# Nanobody mutations against a bacterial RimJ/RimL family N-acetyltransferase

Target, a RimJ/RimL family protein N-acetyltransferase: MREIITDRLVIRKFTEHDGEDLYEYFSNPKVLEFEPYKPYSREKSYSEAKRRADDQRFLAVCLKNGKLIGNFYFAKEEFETWEVGYVFNDQYWGKGYATEGLLALMKYGFHELGVRRMIAMCDPQNPHSWKLLERVGMRREGTLLKNVYFFTDEDGNPIWKDTYEYGILKSEFQL

Starting nanobody (VHH): DVQLQASGGGSVQAGGSLRLSCVASQNLSDNTLLGWYRQVPGSQRERVALIFRSLTFYAGSVEGRFTISRDNAKNSIYLQMNNLKPEDSAVYYCRADGDDDYWGQGTQVTVSS

Predicted starting complex, target first:
């Protein structure tokens, strides 16, 4: 994968040196509200950056000065379908970085990687996420009721969550 | 609540040019995805051009002939359409999609051979 360069961003592979910037947002429970993770320690964040440096599915989203401010998950599945996910540092929310990065990744995937179809999953209770997906042209293809849990309640019972499924075809992007 | 007012449509001979304008009632944030779409009766509305900050995207059928731009001081989005073809005939809609999604009322473009 080549670097993707936008007006304000460089999207690249993770490196072992991304641990401190990753810690900044993976230690923040606000950032992880809709993610299947508990907040990371500094040690776990450094270990995770090292792991992601060897995993092509994770993309570092960086400012031009090199600061990591978020990431994409971008993984090839069967039938030339790719899944996209994203997590951004809350200090950089509301500034259009997610829209900018996702549009650039979609263009790169459809034009250069032979992506036929992209999909994304998000929580219906996270309107910023599904509004982003709709803004960039993805269609809600389904609502999965109570299909997953990430955590249990005080009694050990699953806290079941719904999921929105989004998709877009290369022929629908056409940009 | 944002209102978008599209204008600049009209009739033109093939090979001609038109410039579409879309004026917003409020300031358009740099964090808003702006665009032009078009629709022929009986067909789905299709994306023509998008702009997000300095990033521009064009449908393959218009690339090299159309240019999208914005003027923040005038709260305006433009579509310069050069070398127009009969297949470009449609109603053109501007769109502003940020925290909320707004559409203009449309402006008719008719290109005669």
């Amino acid at each position: 994968m080549r670097e993707i360069i936008t007006d304000r961003l460089v999207i690249r592979k993770f490196t072992e040196h991304d641990g401190e910037d990753l810690y900044e947002y993976f230690s923040n429970p606000k950032v992880l509200e809709f993610e299947p993770y508990k907040p990371y320690s500094r040690e776990k964040s450094y270990s995770e950056a090292k792991r992601r440096a060897d995993d092509q599915r994770f993309l570092a989203v960086c400012l031009k000065n090199g600061k990591l401010i978020g990431n994409f998950y971008f993984a090839k599945e069967e039938f030339e379908t790719w899944e996209v996910g994203y997590v951004f540092n809350d200090q950089y929310w509301g500034k259009g970085y997610a829209t900018e990065g996702l549009l650039a990744l979609m263009k790169y995937g459809f034009h250069e990687l032979g992506v036929r179809r992209m999909i994304a999953m998000c929580d219906p209770q996270n309107p910023h996420s599904w509004k982003l997906l709709e803004r960039v042209g993805m269609r809600r293809e389904g609502t999965l009721l109570k299909n997953v849990y990430f955590f249990t309640d005080e009694d050990g019972n699953p806290i079941w969550k719904d999921t929105y499924e989004y998709g877009i075809l290369k022929s629908e992007f056409q940009l | 609540d944002v209102q978008l007012q599209a204008s600049g449509g009209g009739s033109v001979q093939a090979g001609g040019s038109l410039r579409l304008s879309c004026v917003a009632s409020q300031n358009l944030s740099d964090n808003t995805l702006l665009g032009w779409y078009r629709q022929v009766p009986g067909s789905q509305r299709e994306r023509v051009a998008l702009i997000f900050r300095s990033l521009t995207f064009y449908a393959g059928s218009v690339e090299g002939r159309f240019t999208i731009s914005r003027d923040n001081a005038k709260n305006s989005i433009y579509l310069q359409m050069n070398n127009l073809k009969p297949e470009d005939s449609a109603v053109y809609y501007c769109r502003a999609d940020g925290d909320d999604d707004y559409w203009g009322q449309g402006t008719q473009v008719t290109v005669s051979s």

Residues are numbered sequentially along each chain, not by an antibody numbering scheme. All structures and binding outcomes here come from computation, and none has been measured.

The site combines helical residues of the target, including T99, E100, L103, K107, K131 and R135, with loops around D7, R8, K95 and G96 and the C-terminal end. In the starting model, the binder's CDR1 places N31 against target K95 and G96, and L33 against L103 and R135. In CDR2, F52 covers target G96, T99 and E100, R53 lies against R8, S54 hydrogen bonds to D7, and F57 meets L103, K107 and L175. CDR3 reaches target K131 and R135, while framework R47 hydrogen bonds to the backbone of target V136, E172 and F173.

Each design is made from, and compared with, the best so far, called the incumbent. Mutated positions always belong to the binder.

## 1. Position 98

Changing G to K at position 98, in CDR3, leaves predicted affinity essentially unchanged. Both residues hydrogen bond to target R135 through their backbone, and the lysine side chain finds no partner. Elsewhere, binder N31 loses its hydrogen bond to the backbone of target G94. A contact made by the main chain plausibly explains the tolerance for a longer side chain. The starting design remains the incumbent.

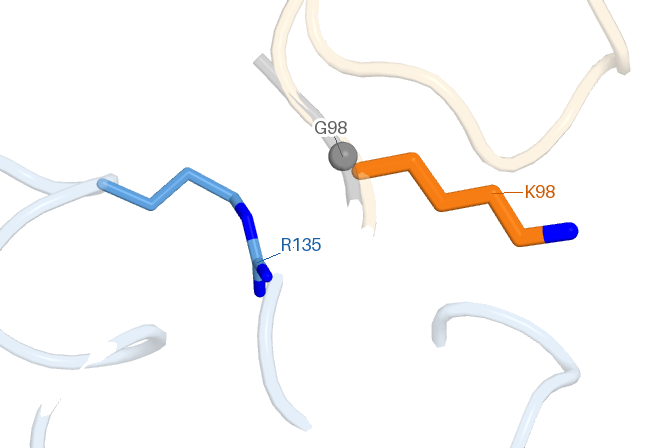
G to K at position 98 beside target R135, with the old side chain gray, the new one orange and target residues blue. The close-ups each come from a single predicted structure, whose polar contacts are dashed; the text counts only contacts that most of the models share.

## 2. Position 55

The mutation L to V at position 55, in CDR2, is expected to reduce affinity sharply. The leucine only grazes target T6 and E100, yet with valine the binder cannot be placed reliably on the target. Such light contacts do not explain so large a loss. Valine branches next to the backbone and might strain the loop, but this is conjecture. Leucine stays.

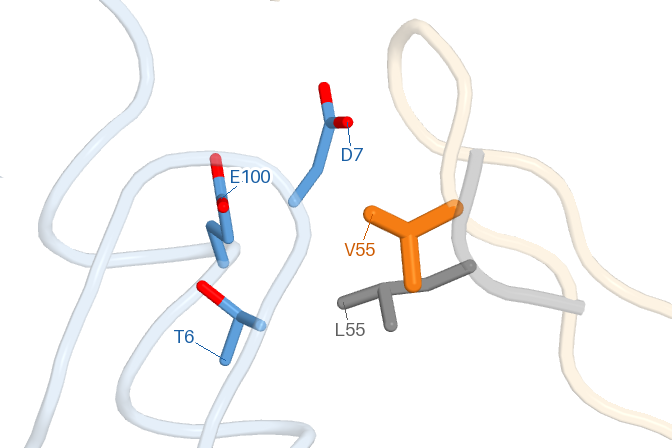
L to V at position 55, with target T6, D7 and E100.

## 3. Position 53

With R to Y at position 53, in CDR2, the design is a much poorer predicted binder. The arginine rests against target R8, despite their shared positive charge, and the tyrosine variant yields no trustworthy bound structure. A flexible, charged side chain may suit this polar loop better than a rigid ring does. The incumbent is unchanged.

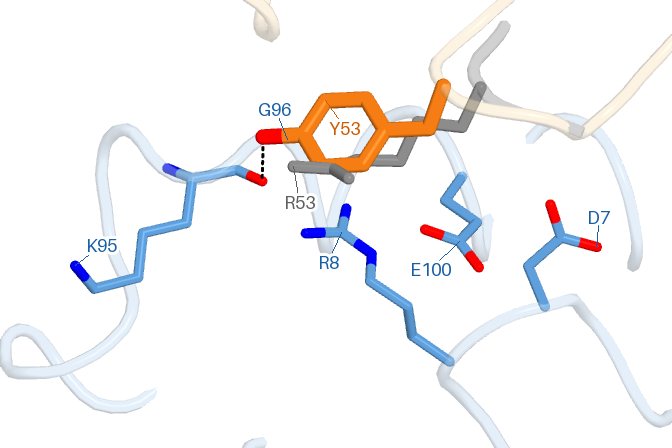
R to Y at position 53, with target D7, R8, K95, G96 and E100.

## 4. Positions 30 and 97

Together, D to E at position 30 (CDR1) and D to A at position 97 (CDR3) are expected to enhance affinity. Neither residue at position 30 touches the target consistently. Alanine at 97 keeps contact with target R135 but gives up the aspartate's salt bridge and backbone hydrogen bond to it. Binder R95 now hydrogen bonds to the backbone of target E134 and R135, while binder N31 and R47 lose their bonds to the backbone of G94 and E172, respectively.

Removing the aspartate may free R95 to reach the carbonyls at the end of the target helix, although the gain cannot be assigned to either mutation alone. Both are carried forward in the new incumbent.

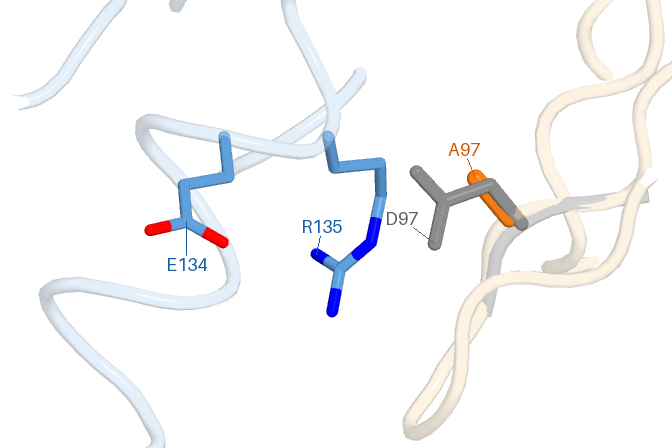
D to A at position 97, with target E134 and R135.

## 5. Positions 33 and 54

Pairing L to I at position 33 (CDR1) with S to V at position 54 (CDR2) gives a far poorer predicted binder. Isoleucine retains the leucine's contacts with target T99, L103 and R135 and adds V136. Valine still touches target D7 but has no hydroxyl to hydrogen bond with it. Binder N31 gains bonds to the backbone of target G94 and G96, whereas binder R95 loses those to E134 and R135.

The lost polar contacts may outweigh the added ones, but the effects of the two mutations cannot be separated. Neither is kept.

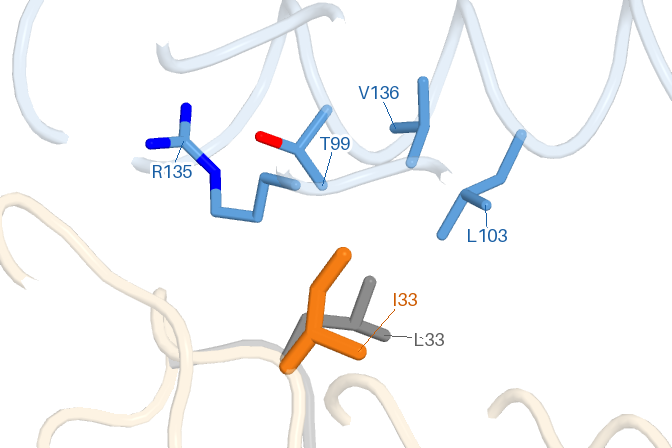
L to I at position 33, with target T99, L103, R135 and V136.

## 6. Position 53

Substituting R to L at position 53 is expected to reduce affinity. Leucine still lies against target R8 and removes the close approach of positive charges. Binder N31, R47 and S54 even gain hydrogen bonds, to target G94, E172 and D7 respectively. These contacts do not account for the decline, which suggests that the arginine contributes more than any repulsion costs. R53 is retained.

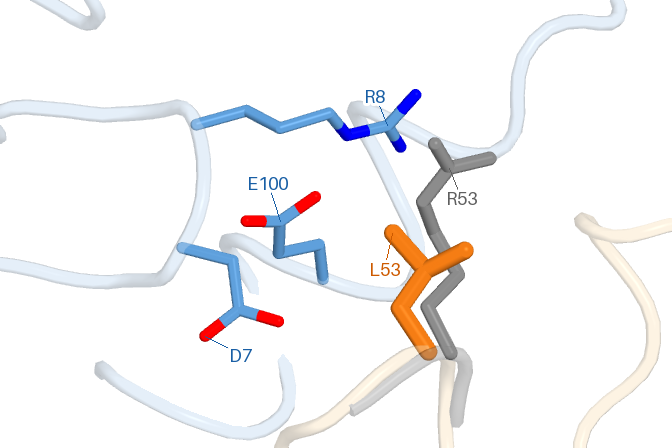
R to L at position 53, with target D7, R8 and E100.

## 7. Position 55

The design carrying L to D at position 55 is a better predicted binder. In the incumbent, the leucine makes no persistent contact with the target. Aspartate hydrogen bonds to the backbone of target D7, and binder R47 gains a backbone hydrogen bond to target Q174. The new carboxylate sits near the similarly charged target E100, but anchoring CDR2 to an exposed stretch of main chain appears to be worth that cost. This design becomes the incumbent.

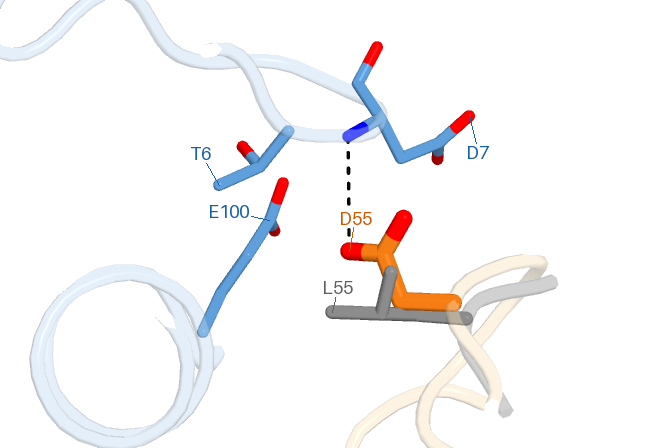
L to D at position 55, with target T6, D7 and E100.

## 8. Position 52

The mutation F to L at position 52, in CDR2, is expected to enhance affinity. Leucine keeps the ring's contacts with target T99 and E100 while giving up G96. Nearby, binder L33 gains contact with target T99, and binder D55 with T6. Binder N31 no longer touches target G96, and binder R95 loses its bond to the backbone of E134. The smaller hydrophobic side chain may let its neighbours settle closer to the target. L52 joins the incumbent.

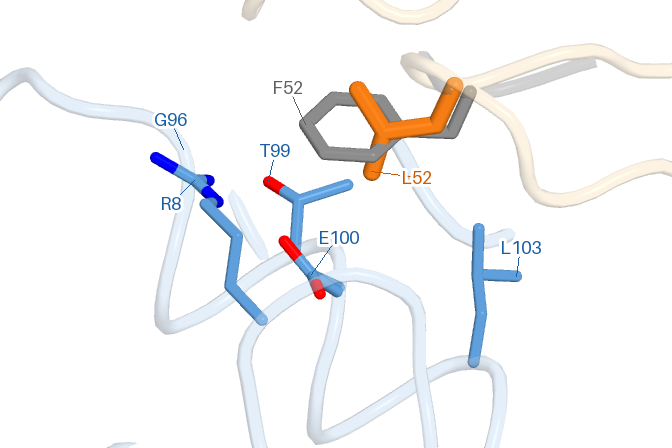
F to L at position 52, with target R8, G96, T99, E100 and L103.

## 9. Position 53

On this background, R to L at position 53 is expected to reduce affinity greatly. The incumbent's arginine now forms a salt bridge with target D7 as well as lying against R8. Leucine touches both residues but cannot pair with the charge, and binder D55 ends up close to the negative D7. The arginine probably offsets these neighbouring acids, which would explain why the same mutation costs more than in design 6. It is not adopted.

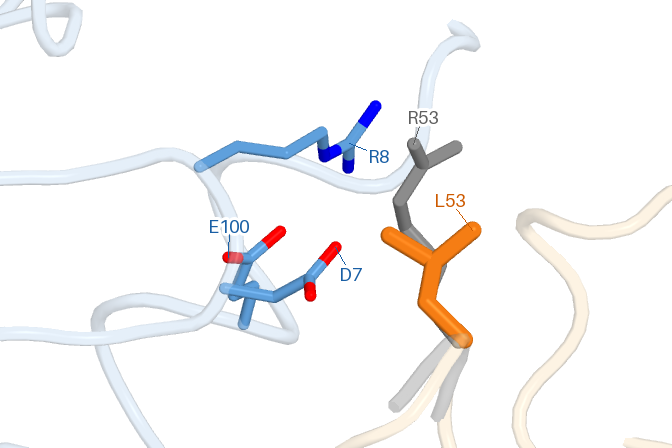
R to L at position 53, with target D7, R8 and E100.

## 10. Positions 54 and 55

Combining S to W at position 54 with D to F at position 55 produces a much poorer predicted binder. Tryptophan leans on target D7 in place of the serine's hydrogen bond. Phenylalanine spreads across target T6, D7, E100 and A104 but lacks the aspartate's bond to the D7 backbone. Binder N31 also loses its bond to the backbone of target K95.

Covering acidic groups with rings that supply no replacement hydrogen bonds is likely costly, though each mutation's share is unknown. The incumbent stands.

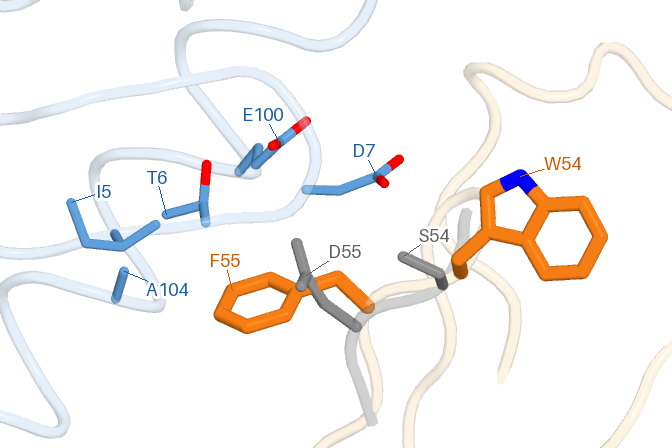
S to W at position 54 and D to F at position 55, with target I5, T6, D7, E100 and A104.

## 11. Position 95

Changing R to W at position 95, in CDR3, is expected to reduce affinity. The arginine hydrogen bonds to the backbone of target R135, a residue that tryptophan only brushes. The backbone bonds from binder G98 to target R135 and from binder D99 to target K131 also disappear, as does the bond from binder R47 to target F173. R95 therefore seems to help hold CDR3 against the helix, and it is kept.

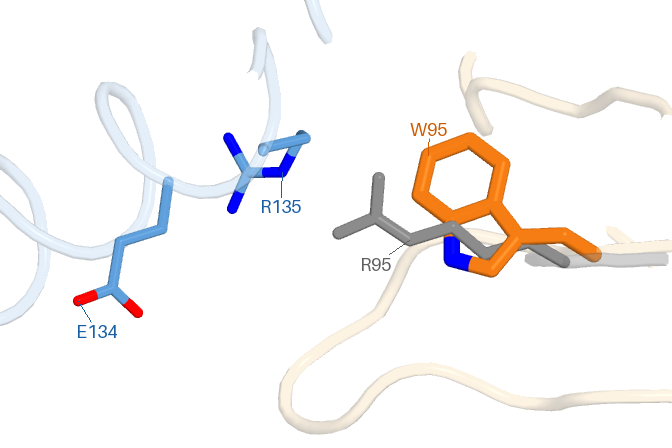
R to W at position 95, with target E134 and R135.

## 12. Position 31

A far poorer predicted binder results from N to I at position 31, in CDR1. The incumbent's asparagine hydrogen bonds to target R8 and to the backbone of K95, against which it also rests. With isoleucine, no dependable binding arrangement emerges. A hydrocarbon side chain cannot replace the amide's hydrogen bonding, which may be needed to position CDR1. N31 remains.

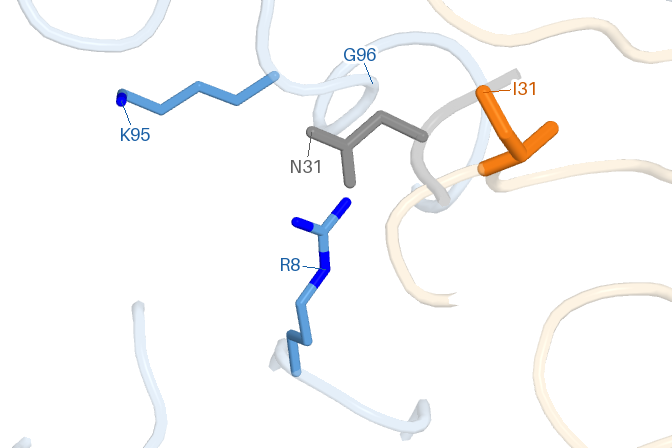
N to I at position 31, with target R8, K95 and G96.

## 13. Position 53

The mutation R to T at position 53 is expected to reduce affinity. Threonine maintains contact with target R8 and offers D7 a hydrogen bond in place of the salt bridge. That polar contact may explain why the loss is smaller than with leucine on the same incumbent, but a neutral hydroxyl appears to be only a partial substitute. The arginine stays.

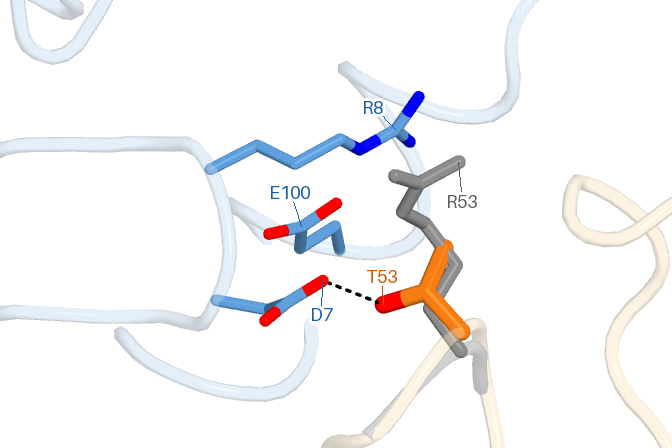
R to T at position 53, with target D7, R8 and E100.

## 14. Position 55

With D to I at position 55, the design is a poorer predicted binder. Isoleucine touches target D7 and E100 and removes the negative charge near E100, but loses both the T6 contact and the hydrogen bond to the D7 backbone. As in design 7, that bond seems to matter more than the repulsion. D55 is retained.

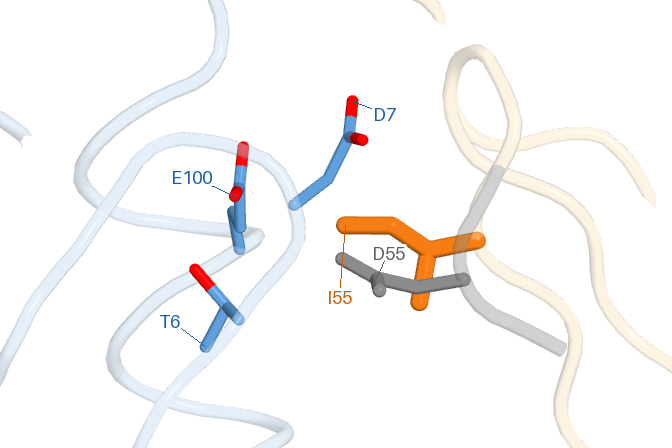
D to I at position 55, with target T6, D7 and E100.

## 15. Position 53

Introducing R to F at position 53 is expected to reduce affinity severely. The ring contacts target D7 and R8 but forms no salt bridge, and binder N31 shifts its hydrogen bond from the backbone of target K95 to that of G94. As with tyrosine, aromatic bulk appears ill suited to this charged loop. The incumbent is unchanged.

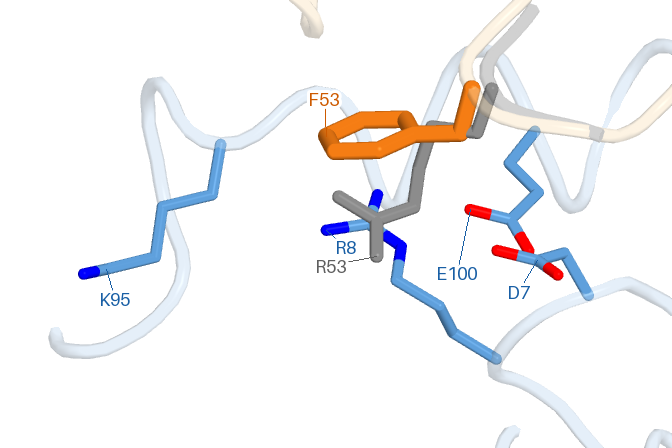
R to F at position 53, with target D7, R8, K95 and E100.

## The best design

Design 8 is the best overall. It is a far better predicted binder than the start, and its interface is modelled with confidence. It carries D to E at position 30, F to L at position 52, L to D at position 55 and D to A at position 97.

Final sequence: DVQLQASGGGSVQAGGSLRLSCVASQNLSENTLLGWYRQVPGSQRERVALILRSDTFYAGSVEGRFTISRDNAKNSIYLQMNNLKPEDSAVYYCRAAGDDDYWGQGTQVTVSS

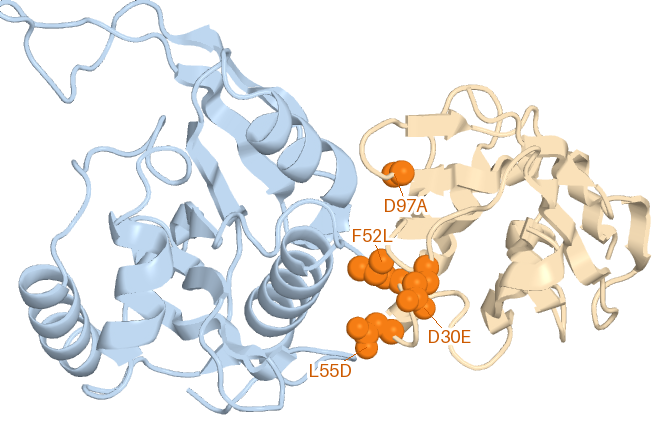
The whole final complex, with the target pale blue, the binder pale orange and side chains that differ from the start as orange spheres.

## What the predictions favor

Around target D7 and R8, the predictions favor specific polar partners: binder R53 for a salt bridge to D7, D55 for a hydrogen bond to its backbone, and N31 for bonds to R8 and the K95 backbone. Binder S54 also bonds to D7, although it was only ever changed alongside another residue.

Over target T99 and E100, leucine is preferred to phenylalanine at binder position 52. Binder L33, L50 and F57 extend the hydrophobic contact across target L103 and L175, and framework R47 bonds to nearby backbone, but their individual contributions are untested. At target R135, the predictions favor arginine at binder position 95 and, in combination with E30, alanine at 97. Position 98 accepts glycine or lysine.

The changes to avoid are hydrophobic or aromatic replacements at binder positions 31, 53, 55 and 95. Against this target, preserving hydrogen bonds and the D7 salt bridge is predicted to matter more than adding nonpolar surface or separating like charges.